A glycine sits in a loop just past the end of a helix on the target, the crossover junction endodeoxyribonuclease RuvC of Maricaulis maris. With no side chain, it leaves its backbone open to a binder, here a nanobody of 118 residues.

Target sequence: MALSVRILGIDPGLRRMGWGVIRVEGSRLSAIAHGVVTPPTAAPLSERLMHLFNSVGDLVRQHGPDEAAIEEAFMAANAASALKLGHARAAAMLAPARAGLPVAEYAARLVKKSVVGTGAADKAQVAAMVGILLPGTKATADAADALAIAICHAHHRRATSLGSAA

Starting nanobody: QGQLVESGGGLVQPGGSLRLSCADAGDNFSSYVMAWYRQAPGKERELVARITSDGFTFYADFVKGRFTISRDNAKSTLYLQMNSLKPEDTAMYYCARYRSDRGRDRYWGQGTRVTVSA

Modelled complex:
Amino acid sequence: MALSVRILGIDPGLRRMGWGVIRVEGSRLSAIAHGVVTPPTAAPLSERLMHLFNSVGDLVRQHGPDEAAIEEAFMAANAASALKLGHARAAAMLAPARAGLPVAEYAARLVKKSVVGTGAADKAQVAAMVGILLPGTKATADAADALAIAICHAHHRRATSLGSAA
Amino acid sequence: QGQLVESGGGLVQPGGSLRLSCADAGDNFSSYVMAWYRQAPGKERELVARITSDGFTFYADFVKGRFTISRDNAKSTLYLQMNSLKPEDTAMYYCARYRSDRGRDRYWGQGTRVTVSA
């Protein structure tokens, strides 16, 4: 039996954070689990960030991923929203890092290209392709995005040590 | 040459204890994340515990406080103290090392067998 690798994919967000865990065994991909974390909207920012951090920590304990992947969150809407998303992303990234997982980052365009074949793919195309690549998976849009990030990592993980910046 | 050699496995009764060791003959032991994995016959290899280069520990849920991972950087050795052993802990135990930024370069030892039976 070939060694398998479990990958936790994270689509960060302060209101909704998608997550997905896949198994990679040679060229074979399968979903292990997926879902969405929704920090209480009425809570202070610090408590919402702690909720994200603790939730990802729980997922790492429950599913035993070997590696984590997170989407680079680039938003140009306004500075306040960009900062809050940056904070949410940091909280979500720190949990797997605290657990000793290597954490890789992927641009949204690369995730789309890796999963659909074009960086211009829309959410429906991403979700459809996730269902094809991970047969039997019925995921919400946010969970499908997170699974796509994990799939992207599965495709790039062997190449990330070549010339990567520290 | 960069080899990881596990030892300390054996046959033990339920409720017993074992201490596993993993000697790293390579350079720069202190810079690696170290981990213990286990694999029972017919099952996939699963994480038991991790310890980061700066000493933070992480345990799988099934450990439930029974095992303690530690490292001695001066001796380039990783340890797993296993207490309150159960028959379901029967497996080959593997030591692994990797850098936190280069997970694909995970290096494995050959394993040490732990058997827990009455």

All structures and effects on binding here are a prediction model's plausible estimates, not measurements. Numbering runs sequentially along each chain and follows no antibody scheme.

That glycine is target G100. Binder R50 in CDR2 lies against it, and binder Y98 in CDR3 hydrogen-bonds to its backbone. From the framework, Y37 hydrogen-bonds to target D66, and E44 forms salt bridges with target R6 and R23. Each design makes replacements in the parent sequence, the best binder so far.

## Design 1: G103K

Binder G103, in CDR3, grazes target E67 and P102. According to the model, G103K likely has little effect on binding, and it is not kept. The lysine only brushes target R158, while the pose shifts and binder W108 leaves target L3.

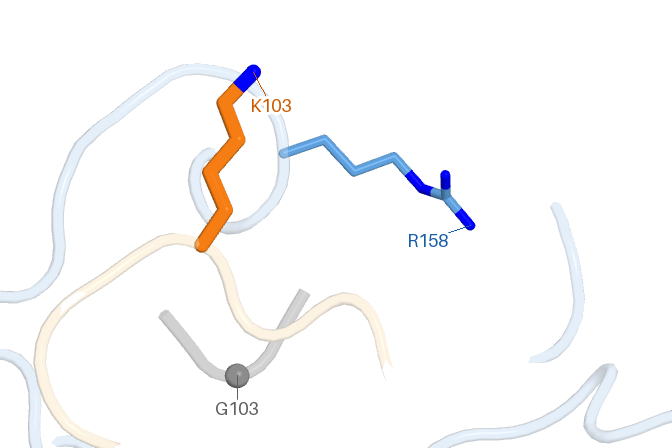
G103K near target R158, with the old binder laid onto the new pose (old side chain gray, new one orange, target residues blue). Dashes in these pictures mark polar contacts in a single prediction; some don't hold up in repeat predictions, and the text doesn't count them.

## Design 2: F56D

Binder F56, in CDR2, rests against target R98. Predicted affinity after F56D is much worse, and the model cannot place the binder reliably. Aspartate could in principle pair with arginine, but apparently cannot substitute for the broad ring.

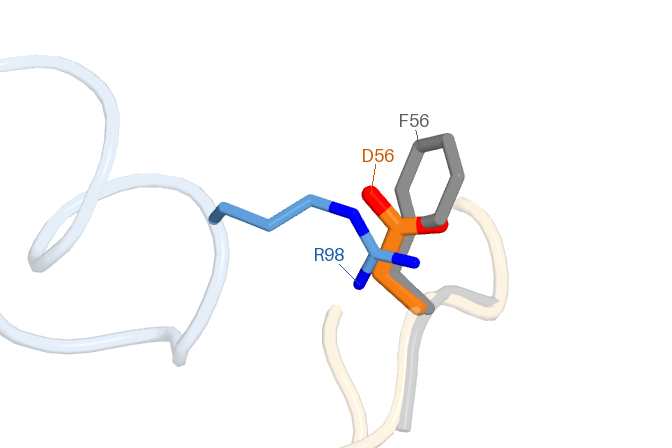
F56D beside target R98, with the variant laid onto the earlier pose.

## Design 3: F58K+G103D

Binder F58, in CDR2, covers target V60, R61 and A99, while G103 skims target E67 and P102. With F58K+G103D in place, modelled binding is far weaker than for the parent sequence. No dependable pose emerges. Both new charges would sit near like charges, so either could be responsible.

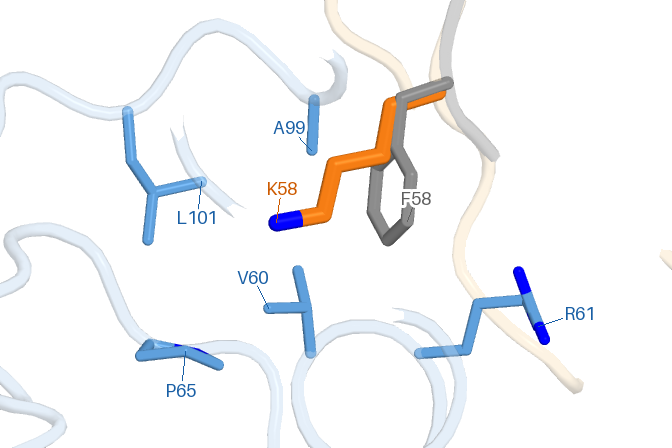
F58K near target V60, R61 and A99, with the variant laid onto the earlier pose.

## Design 4: F56S

Serine replaces the binder ring that meets target R98. Once it carries F56S, the binder is expected to hold the target far more loosely. Its placement is again uncertain. Since serine is neutral, the lost ring is a likelier explanation than charge at this position.

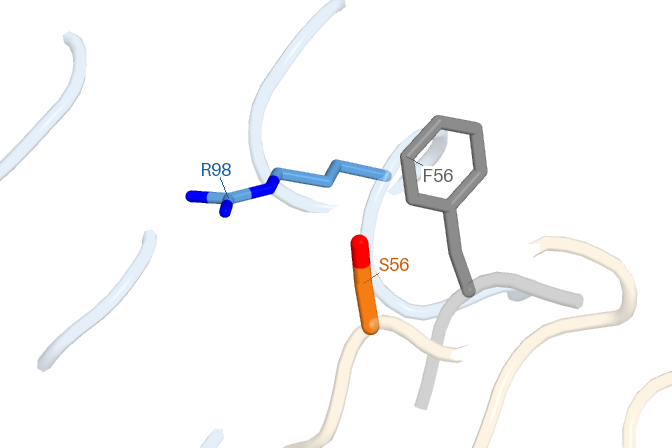
F56S beside target R98.

## Design 5: R104N

Binder R104, in CDR3, lies against target R157. R104N yields a binder predicted to be about equal to the parent sequence, which stays unchanged. Asparagine hydrogen-bonds to the backbone of target R157, and its own backbone bonds to target S161. Such bonds may merely replace bonds to water.

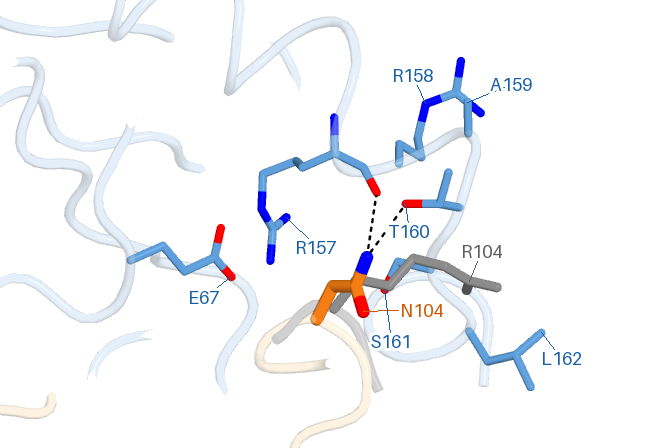
R104N with target E67 and the stretch from R157 to L162.

## Design 6: S100R+R104L

In CDR3, binder S100 just reaches target L101 and P102, and R104 leans on target R157. The model suggests that S100R+R104L greatly enhances binding, and this becomes the parent sequence.

Binder R100 hydrogen-bonds to the backbone of target A97 and lies along target G100, L101 and P102. Binder L104 fits against target E67, P102 and R157, and binder D105 gains a salt bridge to R157. Fuller coverage of the loop probably helps, though neither replacement can be credited alone.

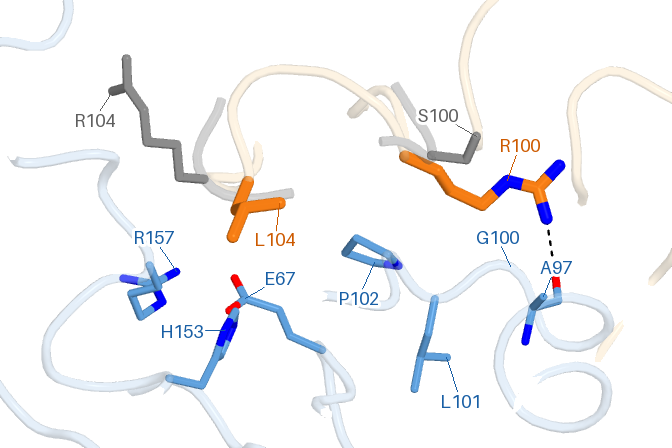
S100R+R104L with target E67, A97, G100, P102 and R157.

## Design 7: Y98W+D105E

Binder Y98 bonds to the target G100 backbone and contacts P102, while binder D105 pairs with target R157 and R158. Computed affinity falls sharply with Y98W+D105E. Tryptophan keeps the hydrogen bond but loses target P102, glutamate finds no lasting partner, and binder R100 leaves target L101. Any of these losses could contribute.

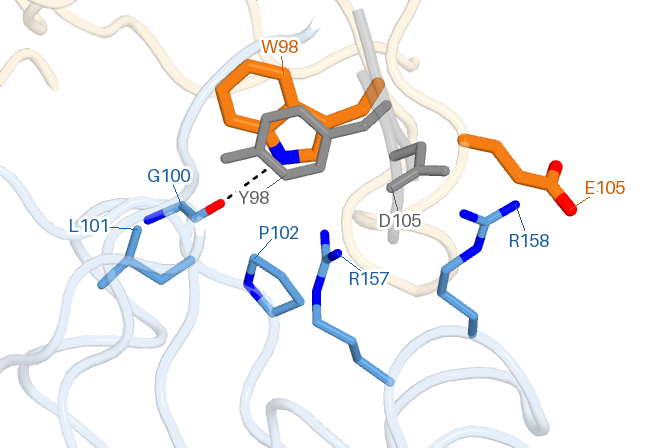
Y98W+D105E with target G100, P102, R157 and R158.

## Design 8: F56Q+L104W

Binder F56 now only grazes target R98, and L104 contacts target E67, P102 and R157. With F56Q+L104W, predicted binding is far weaker. Glutamine meets target R61, and tryptophan adds target A104, H153 and T160. However, the pose shifts, breaking the links from binder Y37 to target D66 and from binder E44 to target R6. The local gains seem to cost framework contacts.

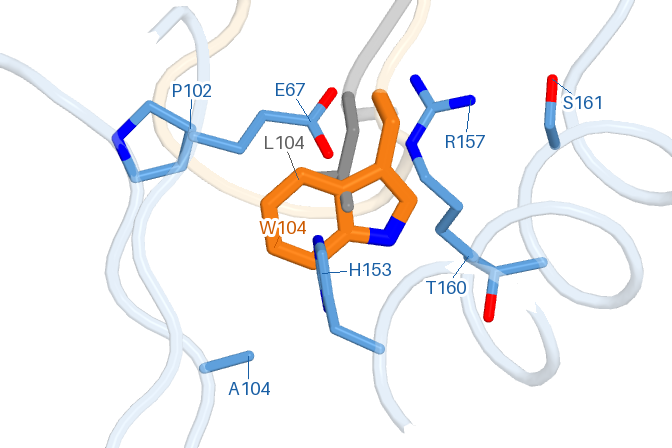
L104W among target E67, P102, H153, R157 and T160.

## Design 9: T52E

Binder T52, in CDR2, lightly touches target R98 and G100. After T52E, the binder is expected to bind much more loosely. The model settles on no clear pose, so contacts offer no explanation.

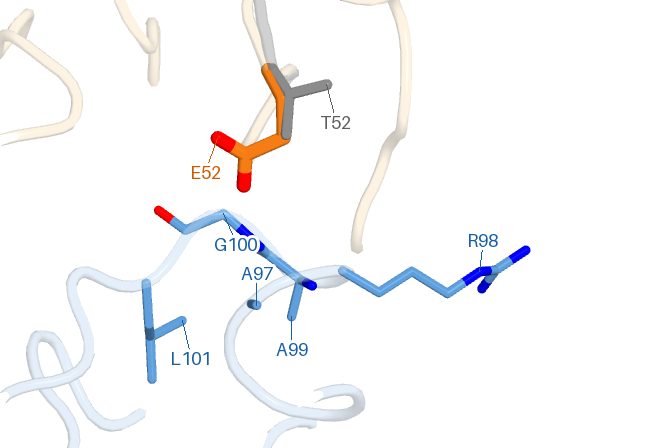
T52E near target A97 to L101, with the variant laid onto the earlier pose.

## Design 10: Y59E

Binder Y59, in CDR2, makes glancing contact with target R61. Y59E yields a tighter predicted binder and is carried forward. Glutamate also hardly reaches R61, and binder D105 loses its bridge to target R157, so contacts do not explain the gain. Longer-range attraction to this arginine-rich surface is one possibility.

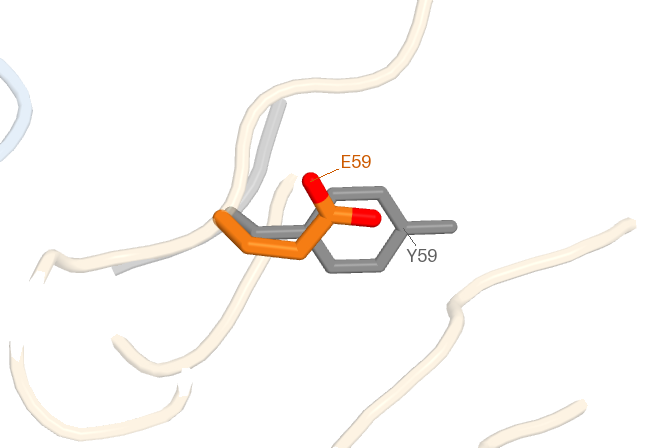
Y59E, with no target residue close enough to draw.

## Design 11: F58I

Binder F58 now sits against target G57, V60, R61 and A99. By the model's account, F58I likely enhances binding, and it joins the parent sequence. Isoleucine keeps only target R61 and A99, but binder D54 gains a salt bridge to target R98 and binder F56 reaches target A99. A smaller hydrophobic group may let CDR2 settle closer.

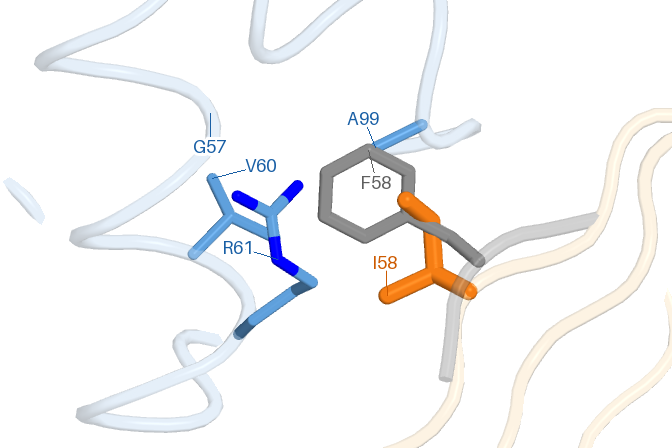
F58I with target G57, V60, R61 and A99.

## Design 12: R50I+L104W

Binder R50 hydrogen-bonds to the target P65 backbone and lies on target G100 and L101. Binder L104 meets target E67, P102 and R157. Predicted affinity with R50I+L104W is far lower. The nanobody docks differently, with isoleucine on target M129 and I132 and tryptophan on target L29 and L133. This design cannot separate their effects.

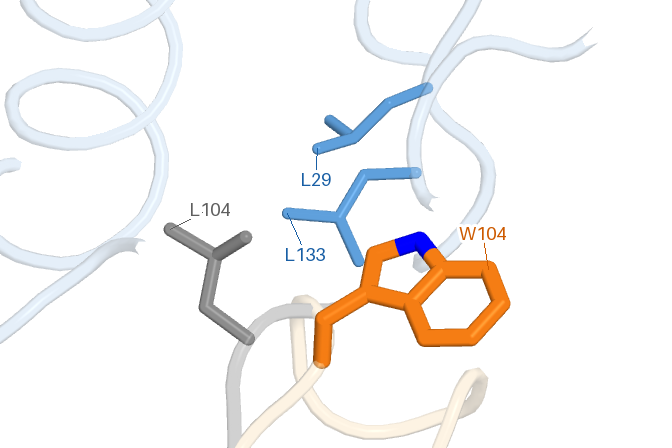
L104W with target L29 and L133, the old binder laid onto the new pose.

## Design 13: D105Q+R106Y

In CDR3, binder D105 brushes target R158, and R106 rests on target D66. With D105Q+R106Y in place, modelled binding is weaker. Glutamine has no stable contact, while tyrosine bonds to the target D66 backbone. Losing charges that complement the target may outweigh that bond.

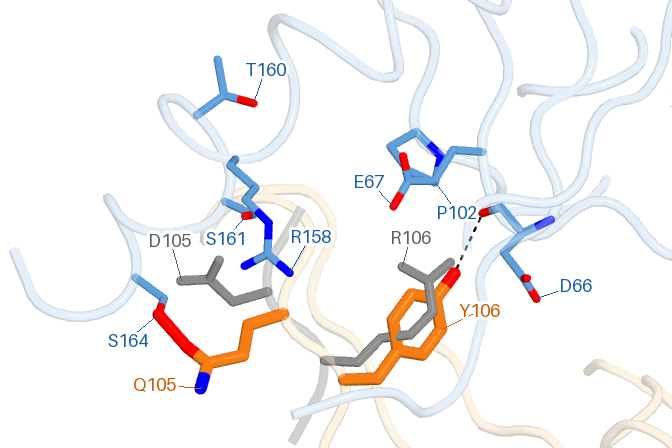
D105Q+R106Y with target D66, E67 and R158.

## Design 14: R50I

This replacement alone removes the binder arginine that meets target P65, G100 and L101. Carrying R50I, the binder is predicted to bind far more loosely. The pose again changes, putting isoleucine on target M129 and I132. R50I therefore suffices for the kind of loss seen in design 12, suggesting that arginine anchors the original pose.

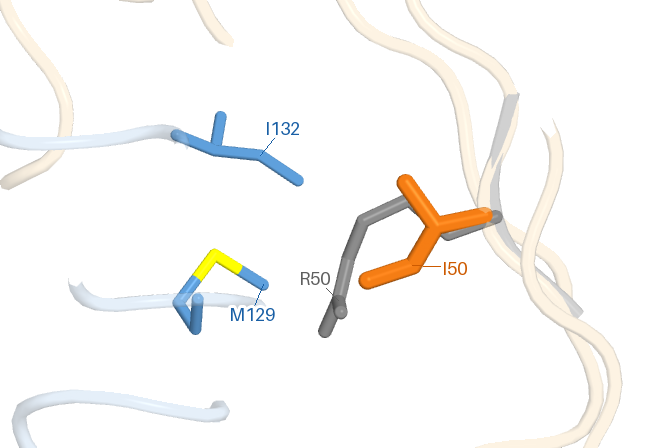
R50I with target M129 and I132, the old binder laid onto the new pose.

## Design 15: E59R+L104E

Binder E59 skims target R61, and L104 lies against target E67, P102 and R157. E59R+L104E yields a looser binder in the model. Arginine still only skims R61, and E104 holds no steady contact. Binder R45 also loses target L3, and binder D54 its bridge to target R98. Repulsion from target R61 or E67 could be involved.

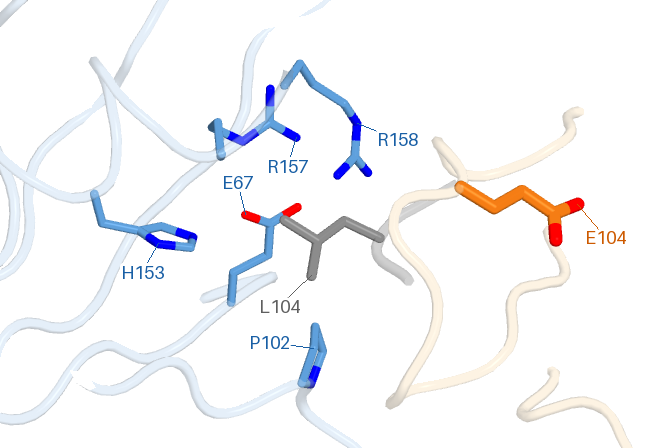
L104E with target E67, P102 and R157.

## Design 16: F56D

Binder F56 now covers target R98 and A99. The model indicates that F56D likely diminishes binding, though less severely than in design 2. Aspartate scarcely reaches R98, and binder D54 loses its salt bridge there. The replacements kept since that design may explain why a pose survives.

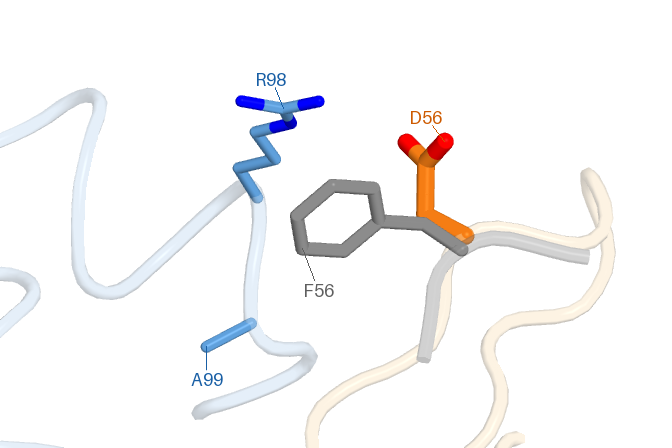
F56D with target R98 and A99.

## Design 17: Y98V

Binder Y98 bonds to the target G100 backbone and presses on target P102. Computed affinity drops with Y98V. Valine makes no consistent target contact, probably because it is too short and has no side-chain hydrogen-bond donor.

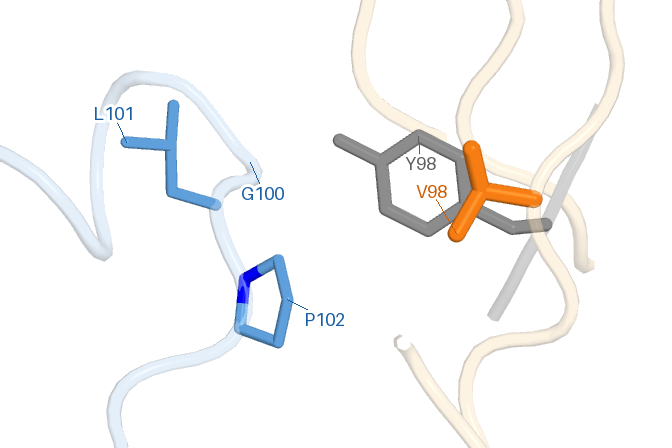
Y98V with target G100, L101 and P102.

## Design 18: T52E

Binder T52 now grazes target R98, A99 and G100. With T52E, predicted binding is far weaker than for the parent sequence. Glutamate contacts target G100 and bonds to its backbone, but binder F56 loses target A99 and binder L104 loses target P102. Here and in design 9, a longer, charged side chain may not fit without disturbing the interface.

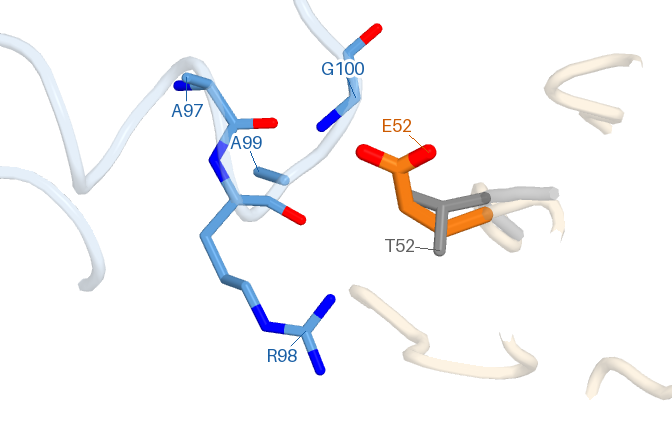
T52E with target A97, R98, A99 and G100.

## What the target asks of a binder

The best design is design 11, which carries F58I+Y59E+S100R+R104L. It has a confidently modelled interface and is predicted to bind far better than the starting nanobody.

Final sequence: QGQLVESGGGLVQPGGSLRLSCADAGDNFSSYVMAWYRQAPGKERELVARITSDGFTIEADFVKGRFTISRDNAKSTLYLQMNSLKPEDTAMYYCARYRRDRGLDRYWGQGTRVTVSA

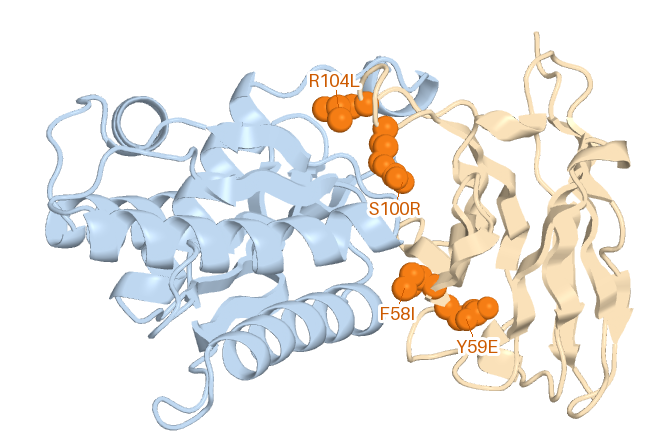
The final complex, with the target pale blue, the binder pale orange and side chains that differ from the start as orange spheres.

The predictions favor long side chains that lie along the target's G100 loop and donate hydrogen bonds to backbone in or near it, as binder R50, Y98 and R100 do. Around them, they favor an aromatic ring at binder position 56, a compact hydrophobic residue at 58, glutamate at 59 and leucine at 104, although L104 is introduced only together with R100. Binder Y37, E44 and D54 supply polar partners for target D66, R6, R23 and R98, but are never replaced.

The predictions disfavor removing binder R50, shrinking F56 or Y98, and placing glutamate at 52. Lysine at 58 and tryptophan or glutamate at 104 are also suspect, on the evidence of paired replacements only. Above all, they favor preserving the whole interface over gaining a local contact at its expense.